The target is the alpha-soluble NSF attachment protein from Chrysomelidae.

Target sequence: MSHIETKAHQLMQEAEKKLSSGGFFRNLFTKSSERIEESIEYYMRAANLFKMSKNWSQAGHAFEDAADQCLRNNNEAEAAINYVEAAVCFKKCDVVKAIDLYTKAIELYQERDLVHSGVYRTSVRVEPMDAGRRLVCFI

Starting binder sequence: DRRALRDLERRLERFEDALDRIIRDAKQLLREVEEQGDSGEDREIARRLREVIRSARRTRRPVRQHIRAVRRLL

Here is the predicted structure of the unmutated complex.
């Protein structure tokens, strides 16, 4: 196992540790989404290190884990991006898995809520207008 | 608010870029599968890849329309 792969495995372990720590006692009410966000960062870092060492299968699984945690955190846009990154890795070693993950990412992009959720959370209420004009006013 | 429009533009461009990448990758895989032979498994993989391409293009069209609309407001 290369030095880069050893670091990648350590990052995977750190991600799991972040998720487990949130499950102890202390604090049902705090930090769950923050711990999930930290685990996503560790999974993505591990995935990139596995890519650098051309371990496509483990890179794909790490990106898929990141995507799954994005879904837990209600961030479907980032989940879809990470499913695409996973599929790109699996394209090198498991074409059926790549197809499954591309399809999953497309399904997430097809949900109108990816665009509307972003607009709804971050911006102004859209004025009532005809249907074509409403789509233009995603502000 | 112009800042919100620029944020929406960036998110939509990320969607378009991801769909473009899916299409490129699926086309590459489809060429490779079609060159490998004509087993029943290869034909099913080719069928699924064509569906990925079609579905990604169908999803990309409205995203492109929204990007153009947002840019007109900027």
């Amino acid at each position: 196992m290369s030095h880069i792969e050893t670091k990648a495995h350590q990052l995977m372990q750190e991600a799991e540790k972040k998720l487990s720590s949130g499950g102890f006692f202390r604090n049902l009410f705090t930090k769950s989404s923050e711990r999930i966000e930290e685990s996503i960062e560790y999974y993505m870092r591990a995935a990139n290190l596995f890519k650098m060492s051309k371990n496509w299968s483990q890179a794909g699984h790490a990106f898929e884990d990141a995507a799954d945690q994005c879904l837990r955190n209600n961030n479907e846009a980032e989940a879809a991006i990470n499913y695409v990154e996973a599929a790109v890795c699996f394209k090198k070693c498991d074409v059926v898995k790549a197809i499954d993950l591309y399809t999953k990412a497309i399904e997430l992009y097809q949900e109108r809520d990816l665009v509307h959720s972003g607009v709804y959370r971050t911006s102004v209420r859209v004025e009532p207008m005809d249907a074509g004009r409403r789509l233009v006013c995603f502000i | 608010d112009r800042r919100a429009l620029r944020d929406l533009e960036r998110r939509l461009e990320r969607f378009e870029d991801a769909l473009d990448r899916i299409i490129r990758d699926a086309k590459q895989l489809l060429r490779e599968v079609e060159e490998q032979g004509d087993s029943g498994e290869d034909r099913e993989i080719a069928r699924r890849l064509r569906e990925v391409i079609r579905s990604a293009r169908r999803t990309r069209r409205p995203v492109r329309q929204h990007i153009r609309a947002v840019r007109r407001l900027l």

All structures and effects on binding described here are computed rather than measured.

The first step makes the replacement R72F in the binder's second helix. On this prediction, it would make binding about the same. Neither arginine nor phenylalanine keeps a steady contact with the target, which probably explains why the change matters little even though the pose shifts. The starting binder remains the working design.

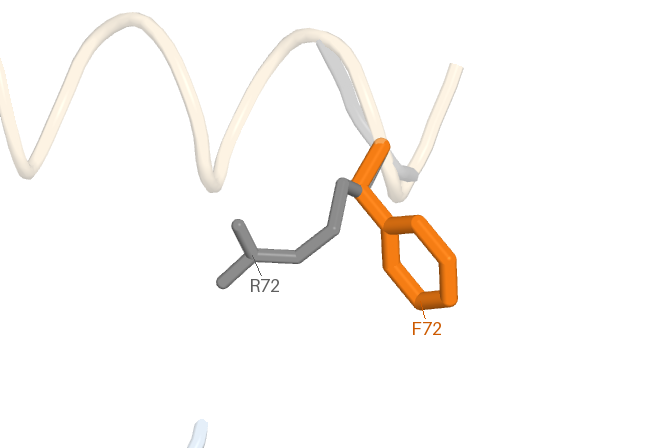
R72F with the old binder laid onto the new pose, the old side chain gray and the new one orange; target residues, blue in the close-ups, are too distant to be drawn here. In every panel, a dashed line is a polar contact in that particular model; a bond that most other predictions lack is treated as absent in the text.

With I22F, in the first helix, the binder is predicted to hold the target far less firmly. I22 sits against the target's V84, Y102 and I106, whereas the variant has no reliable pose. Phenylalanine is also hydrophobic, so the likely problem is fitting a large, rigid ring into a space that suits isoleucine. I22 stays.

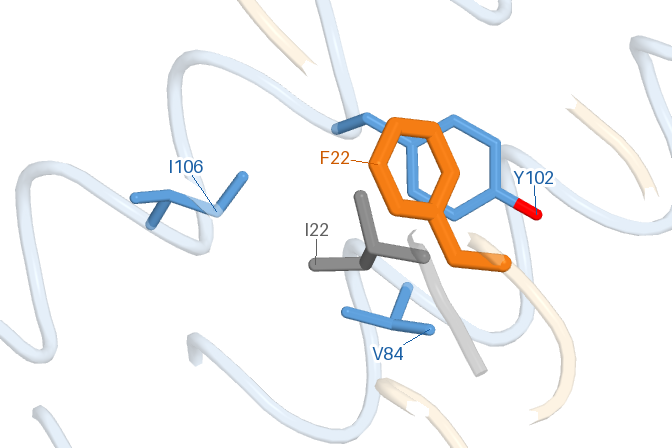
I22F with target residues V84, Y102 and I106.

What the I45A and L49S variant does to predicted binding, relative to the working design, is reduce it sharply. In the second helix, I45 rests on the target's V96 and L49 on its I99. With the shorter alanine and polar serine, the binder cannot be placed confidently. Lost hydrophobic cover is a plausible cause, though the two effects cannot be separated. The pair is dropped.

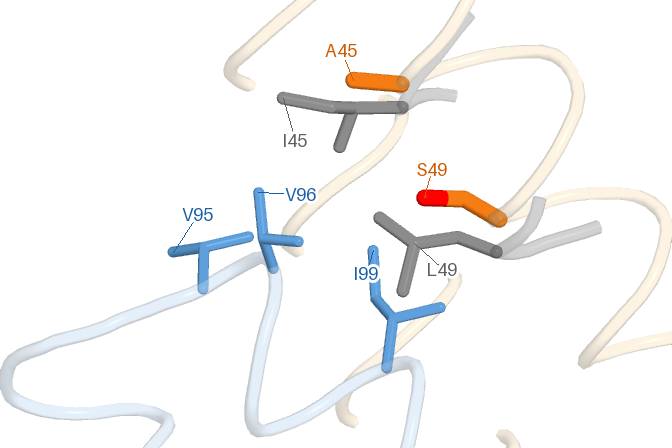
I45A and L49S with target residues V95, V96 and I99.

The model suggests that R21N leaves affinity for the target lower than before. R21, in the first helix, forms a salt bridge with the target's E85. Asparagine is shorter and uncharged, and makes no lasting contact. The pose shifts and the binder's L8 picks up the target's I139, apparently too little to offset the lost charge pair. R21 is retained.

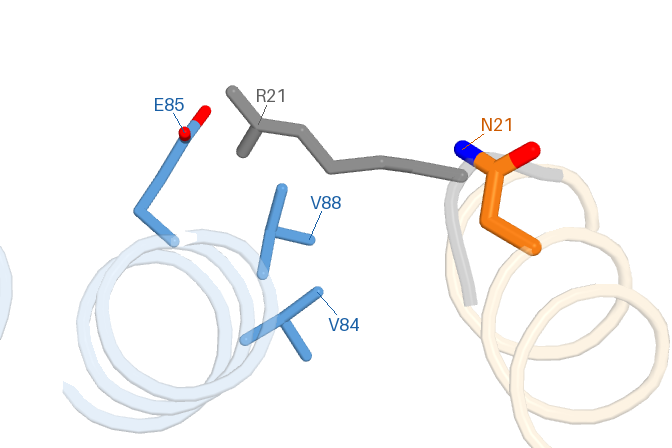
R21N with target residues V84, E85 and V88.

The binder is next changed by D25L, in the first helix. What follows for predicted binding is severe impairment. D25 lies against the target's K91 and Y102, with a salt bridge to the lysine and a hydrogen bond to the tyrosine. Leucine can form neither and meets the target's V88 instead.

As the pose shifts, the binder's R11 and F15 reach the target's E76 and its R14 reaches I81, while its A18 leaves the target's Y109. The polar bonds of D25 seem to matter in this version of the interface, and the replacement is discarded.

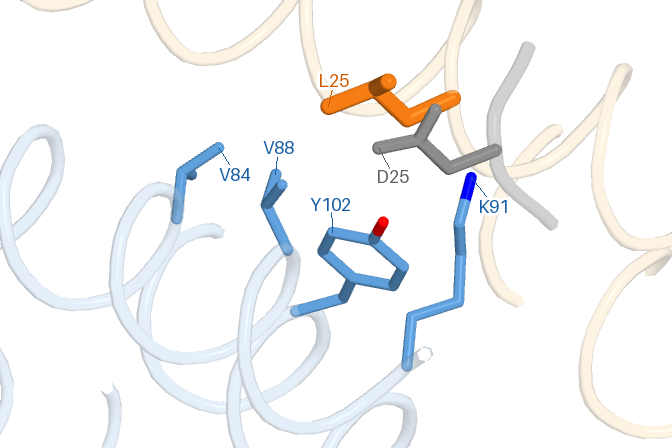
D25L with target residues V84, V88, K91 and Y102.

The next step pairs I22L with L29V. On this prediction, they would make binding much weaker. The binder's I22 fits against the target's V84, Y102 and I106, and its L29, further along the same helix, against K91 and V95. The variant yields no dependable pose. Both replacements preserve hydrophobicity, so altered branching at 22 or shorter reach at 29 may be responsible. Neither is kept.

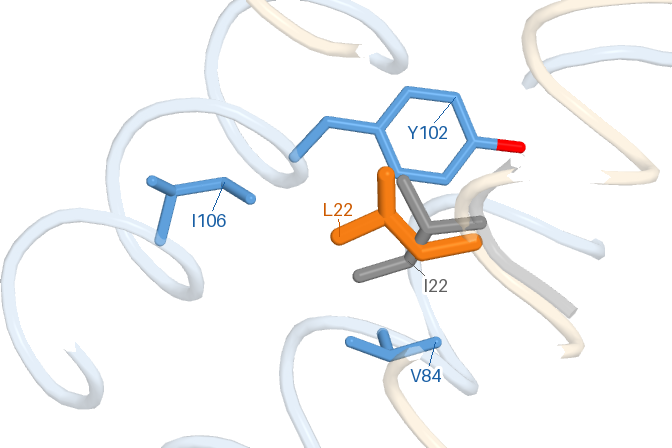
I22L with target residues V84, Y102 and I106.

With R21Y, the binder is expected to grip the target much less firmly. Tyrosine gives up the salt bridge to the target's E85 and lies on V84 and V88, while the shifted pose brings the binder's V52 onto the target's Y102. Like asparagine, tyrosine is uncharged, which suggests that added packing is a poor substitute for the charge pair. The working design is unchanged.

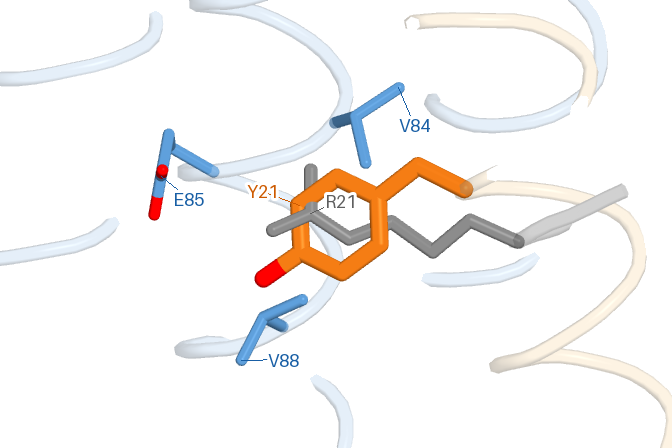
R21Y with target residues V84, E85 and V88.

What the F15V and L29W variant does to computed binding is reduce it greatly. The binder's F15 touches the target's A77 and Y109, and the smaller valine keeps only Y109. Tryptophan at 29 retains the target's K91 and V95 and spreads onto A98, I99 and Y102.

The target's K91 also changes salt bridge partners, from the binder's D25 to its E32, and the binder's V52 meets the target's Y102. Reduced packing at 15 or a bulky ring disturbing the area around D25 could each contribute. The pair is set aside.

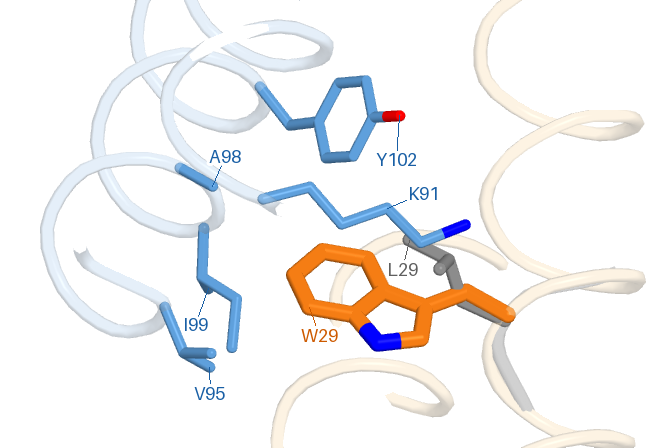
L29W with target residues K91, V95, A98, I99 and Y102, the old binder laid onto the new pose.

The model suggests that R14V and A18V together leave affinity higher than before. In the first helix, position 14 trades a salt bridge with the target's E78 for packing against A77 and I81. Position 18 moves from the target's Y109 to A80 and I81. The pose shifts, and the binder's D25 no longer packs against the target's K91, although their salt bridge survives.

The valines occupy neighbouring helical turns and plausibly form a compact hydrophobic surface around the target's I81, but their separate contributions are unknown. Both enter the working design.

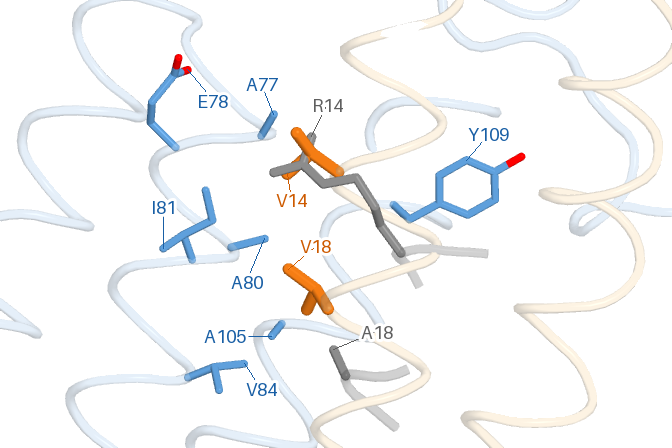
R14V and A18V with target residues including A77, E78, A80, I81 and Y109.

The binder is then changed by L29F. What follows for predicted binding is essentially no net effect. In the working design L29 touches only the target's K91, and phenylalanine adds V95. The binder's E32 also pairs with the target's K91, and its I45 meets V95. This site appears to accommodate the ring without rewarding the extra contact, so L29 stays.

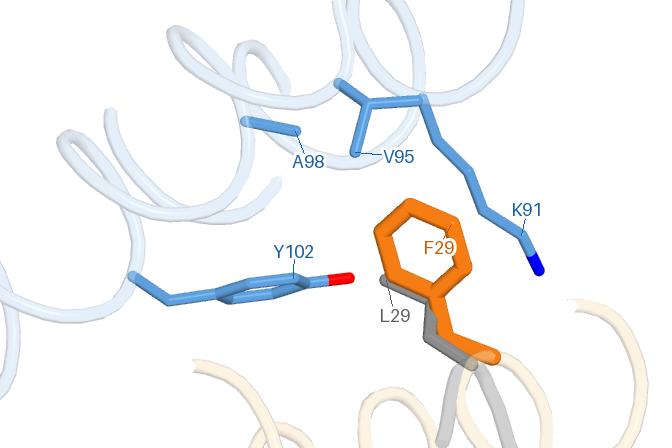
L29F with target residues K91, V95, A98 and Y102.

Next come L19M and I22F together. On this prediction, they would make binding far weaker. The binder's L19 now leans on the target's I106, beside I22 on V84, Y102 and I106, and the variant has no trustworthy pose. I22F alone had the same effect on the starting binder, so it may be enough to explain the result, and little can be said about methionine. Both are dropped.

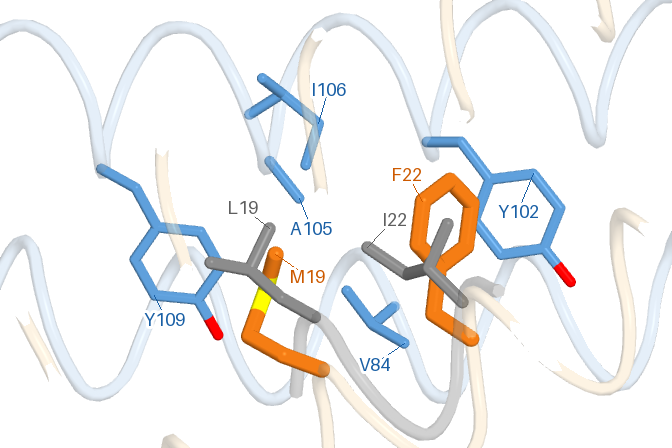
L19M and I22F with target residues V84, Y102, A105, I106 and Y109.

With I22D, the modelled binder holds the target far less firmly, and again its position is uncertain. Aspartate puts a short, charged side chain where isoleucine meets the target's V84, Y102 and I106. Burying that charge is probably costly, and the phenylalanine result suggests that the site is selective about shape as well. I22 is kept.

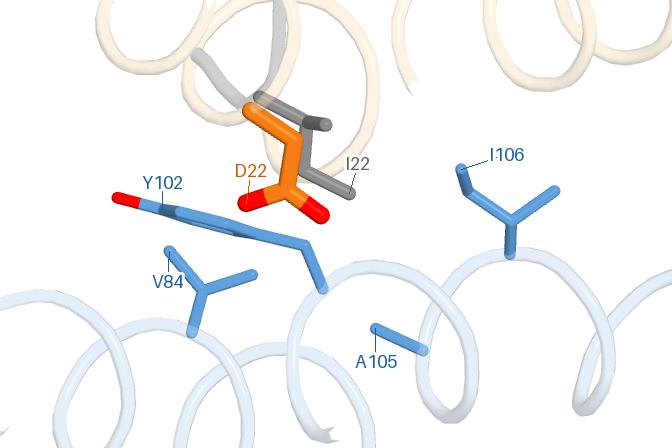
I22D with target residues V84, Y102, A105 and I106, the variant laid onto the earlier design's pose.

What the L8R variant does to predicted binding, relative to the working design, is improve it. L8, early in the first helix, touched the target's V119 and F138 at the start but by now has no steady partner. Arginine only grazes the target's D113, L114 and S117. The pose shifts, the binder's F15 gains the target's L108, and its T59 loses a hydrogen bond to the target's Q110.

A positive charge may suit the surroundings of the target's D113, but no salt bridge appears, and these light contacts do not clearly explain the gain. L8R joins the working design.

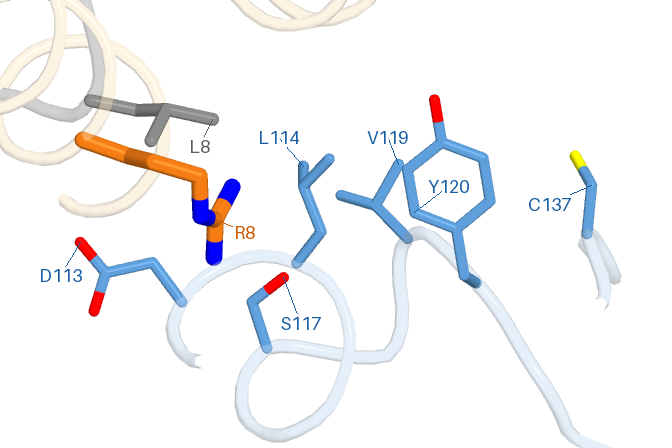
L8R with target residues including D113, L114 and S117.

The model suggests that V18W leaves affinity lower than before. V18 sits on the target's A80 and I81, while tryptophan stretches across I81, V84, E85 and Y109. In the shifted pose, the binder's V14 loses the target's A77 and I81, and its F15 loses E76.

The binder's R8, D25 and I45 gain contact with the target's I139, K91 and V96 respectively, but apparently do not compensate. The large ring probably pries the neighbouring part of the helix away from the target. V18 remains.

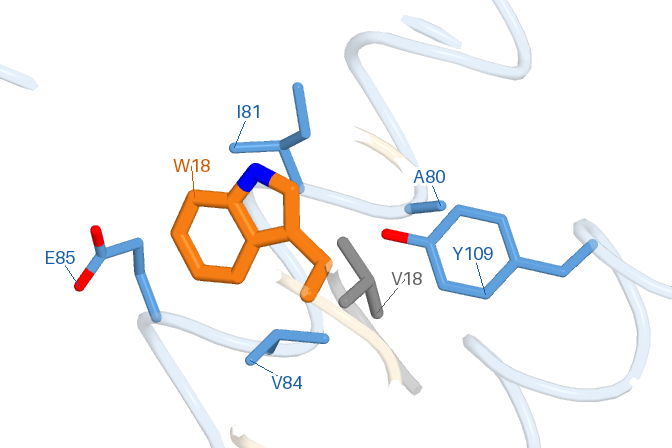
V18W with target residues A80, I81, V84, E85 and Y109.

The binder is changed by R21Y and I22E. What follows for computed binding is heavy impairment, with no reliable pose. R21 had been lying on the target's V84 and pairing with E85, next to I22 in its hydrophobic site. The variant removes that charge pair and brings an acid to the target's V84, Y102 and I106. Earlier results with R21Y and I22D suggest that either could do harm, and neither is adopted.

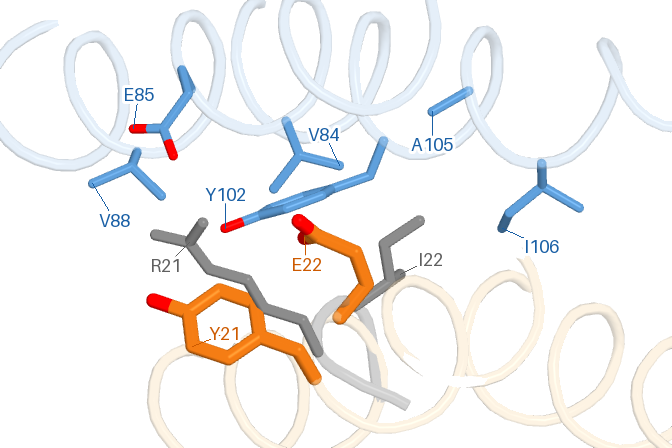
R21Y and I22E with target residues including V84, E85, Y102 and I106, the variant laid onto the earlier design's pose.

The following step makes T59Y in the second helix. On this prediction, binding would be little different. Threonine and tyrosine both rest against the target's I106 and Y109, although the pose shifts. The position seems to have room for a larger side chain without offering it new partners. The working design keeps T59.

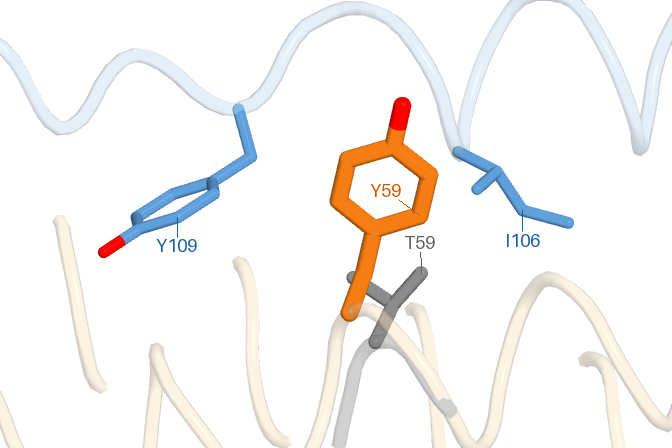
T59Y with target residues I106 and Y109.

With F15K and D25L, the binder is predicted to hold the target about as firmly as before. F15 covers the target's E76, A77, A80, L108 and Y109, whereas lysine keeps only Y109 and comes close to the like charge of R112. Leucine at 25 loses the salt bridge to the target's K91 and the hydrogen bond to Y102, but lies against V88 and Y102.

The pose shifts. The binder's V18 and L19 meet the target's Y109 and its T59 regains the hydrogen bond to Q110, while its V14 and V18 leave the target's I81 and its L19 leaves I106. These contacts do not readily explain the even outcome. Since D25L alone was very costly in the starting binder, its effect seems to depend on the surrounding sequence and pose. The pair is not carried forward.

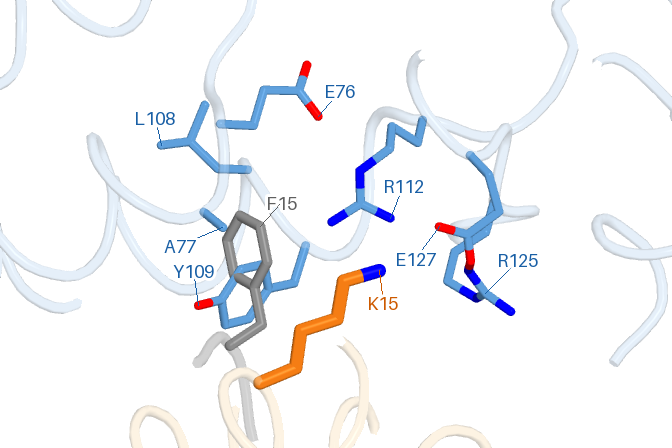
F15K with target residues including E76, A77, L108, Y109 and R112.

The best design overall carries L8R, R14V and A18V. It has a confidently modelled interface and is predicted to bind far better than the starting binder.

Final binder sequence: DRRALRDRERRLEVFEDVLDRIIRDAKQLLREVEEQGDSGEDREIARRLREVIRSARRTRRPVRQHIRAVRRLL

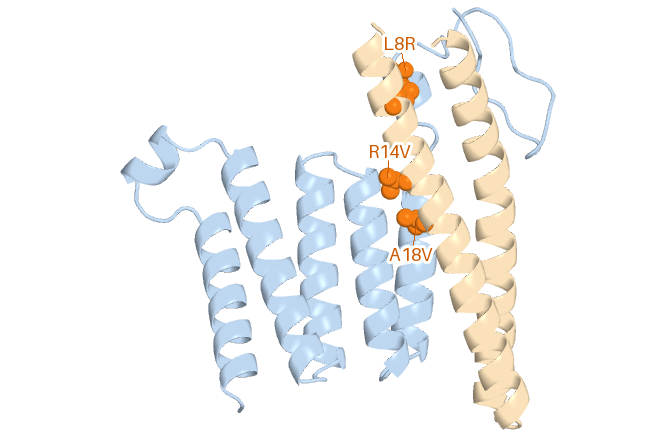
The whole final complex, with the target pale blue, the binder pale orange and the side chains that differ from the start as orange spheres.

Against this target, the predictions favor a closely fitted hydrophobic face on the binder's first helix. Isoleucine at 22 suits the target's V84, Y102 and I106, and every variant that replaces it loses a reliable pose. Valines at 14 and 18, tested as a pair, suit the target's A77, A80 and I81. Arginine is preferred at 21, opposite the target's E85, and also at 8, for less clear reasons. The binder's F15 and D25 are reasonable defaults, the former spread between the target's E76 and Y109 and the latter bonded to K91 and Y102, although one variant replaces both at little cost.

On the second helix, the predictions favor keeping sizeable hydrophobic side chains at 45 and 49, against the target's V95 and I99. Phenylalanine at binder positions 29 or 72 and tyrosine at 59 are tolerated without benefit. The changes to avoid are an acid or an aromatic ring at 22, tryptophan at 18, loss of the positive charge at 21, and shrinking 45 and 49 together.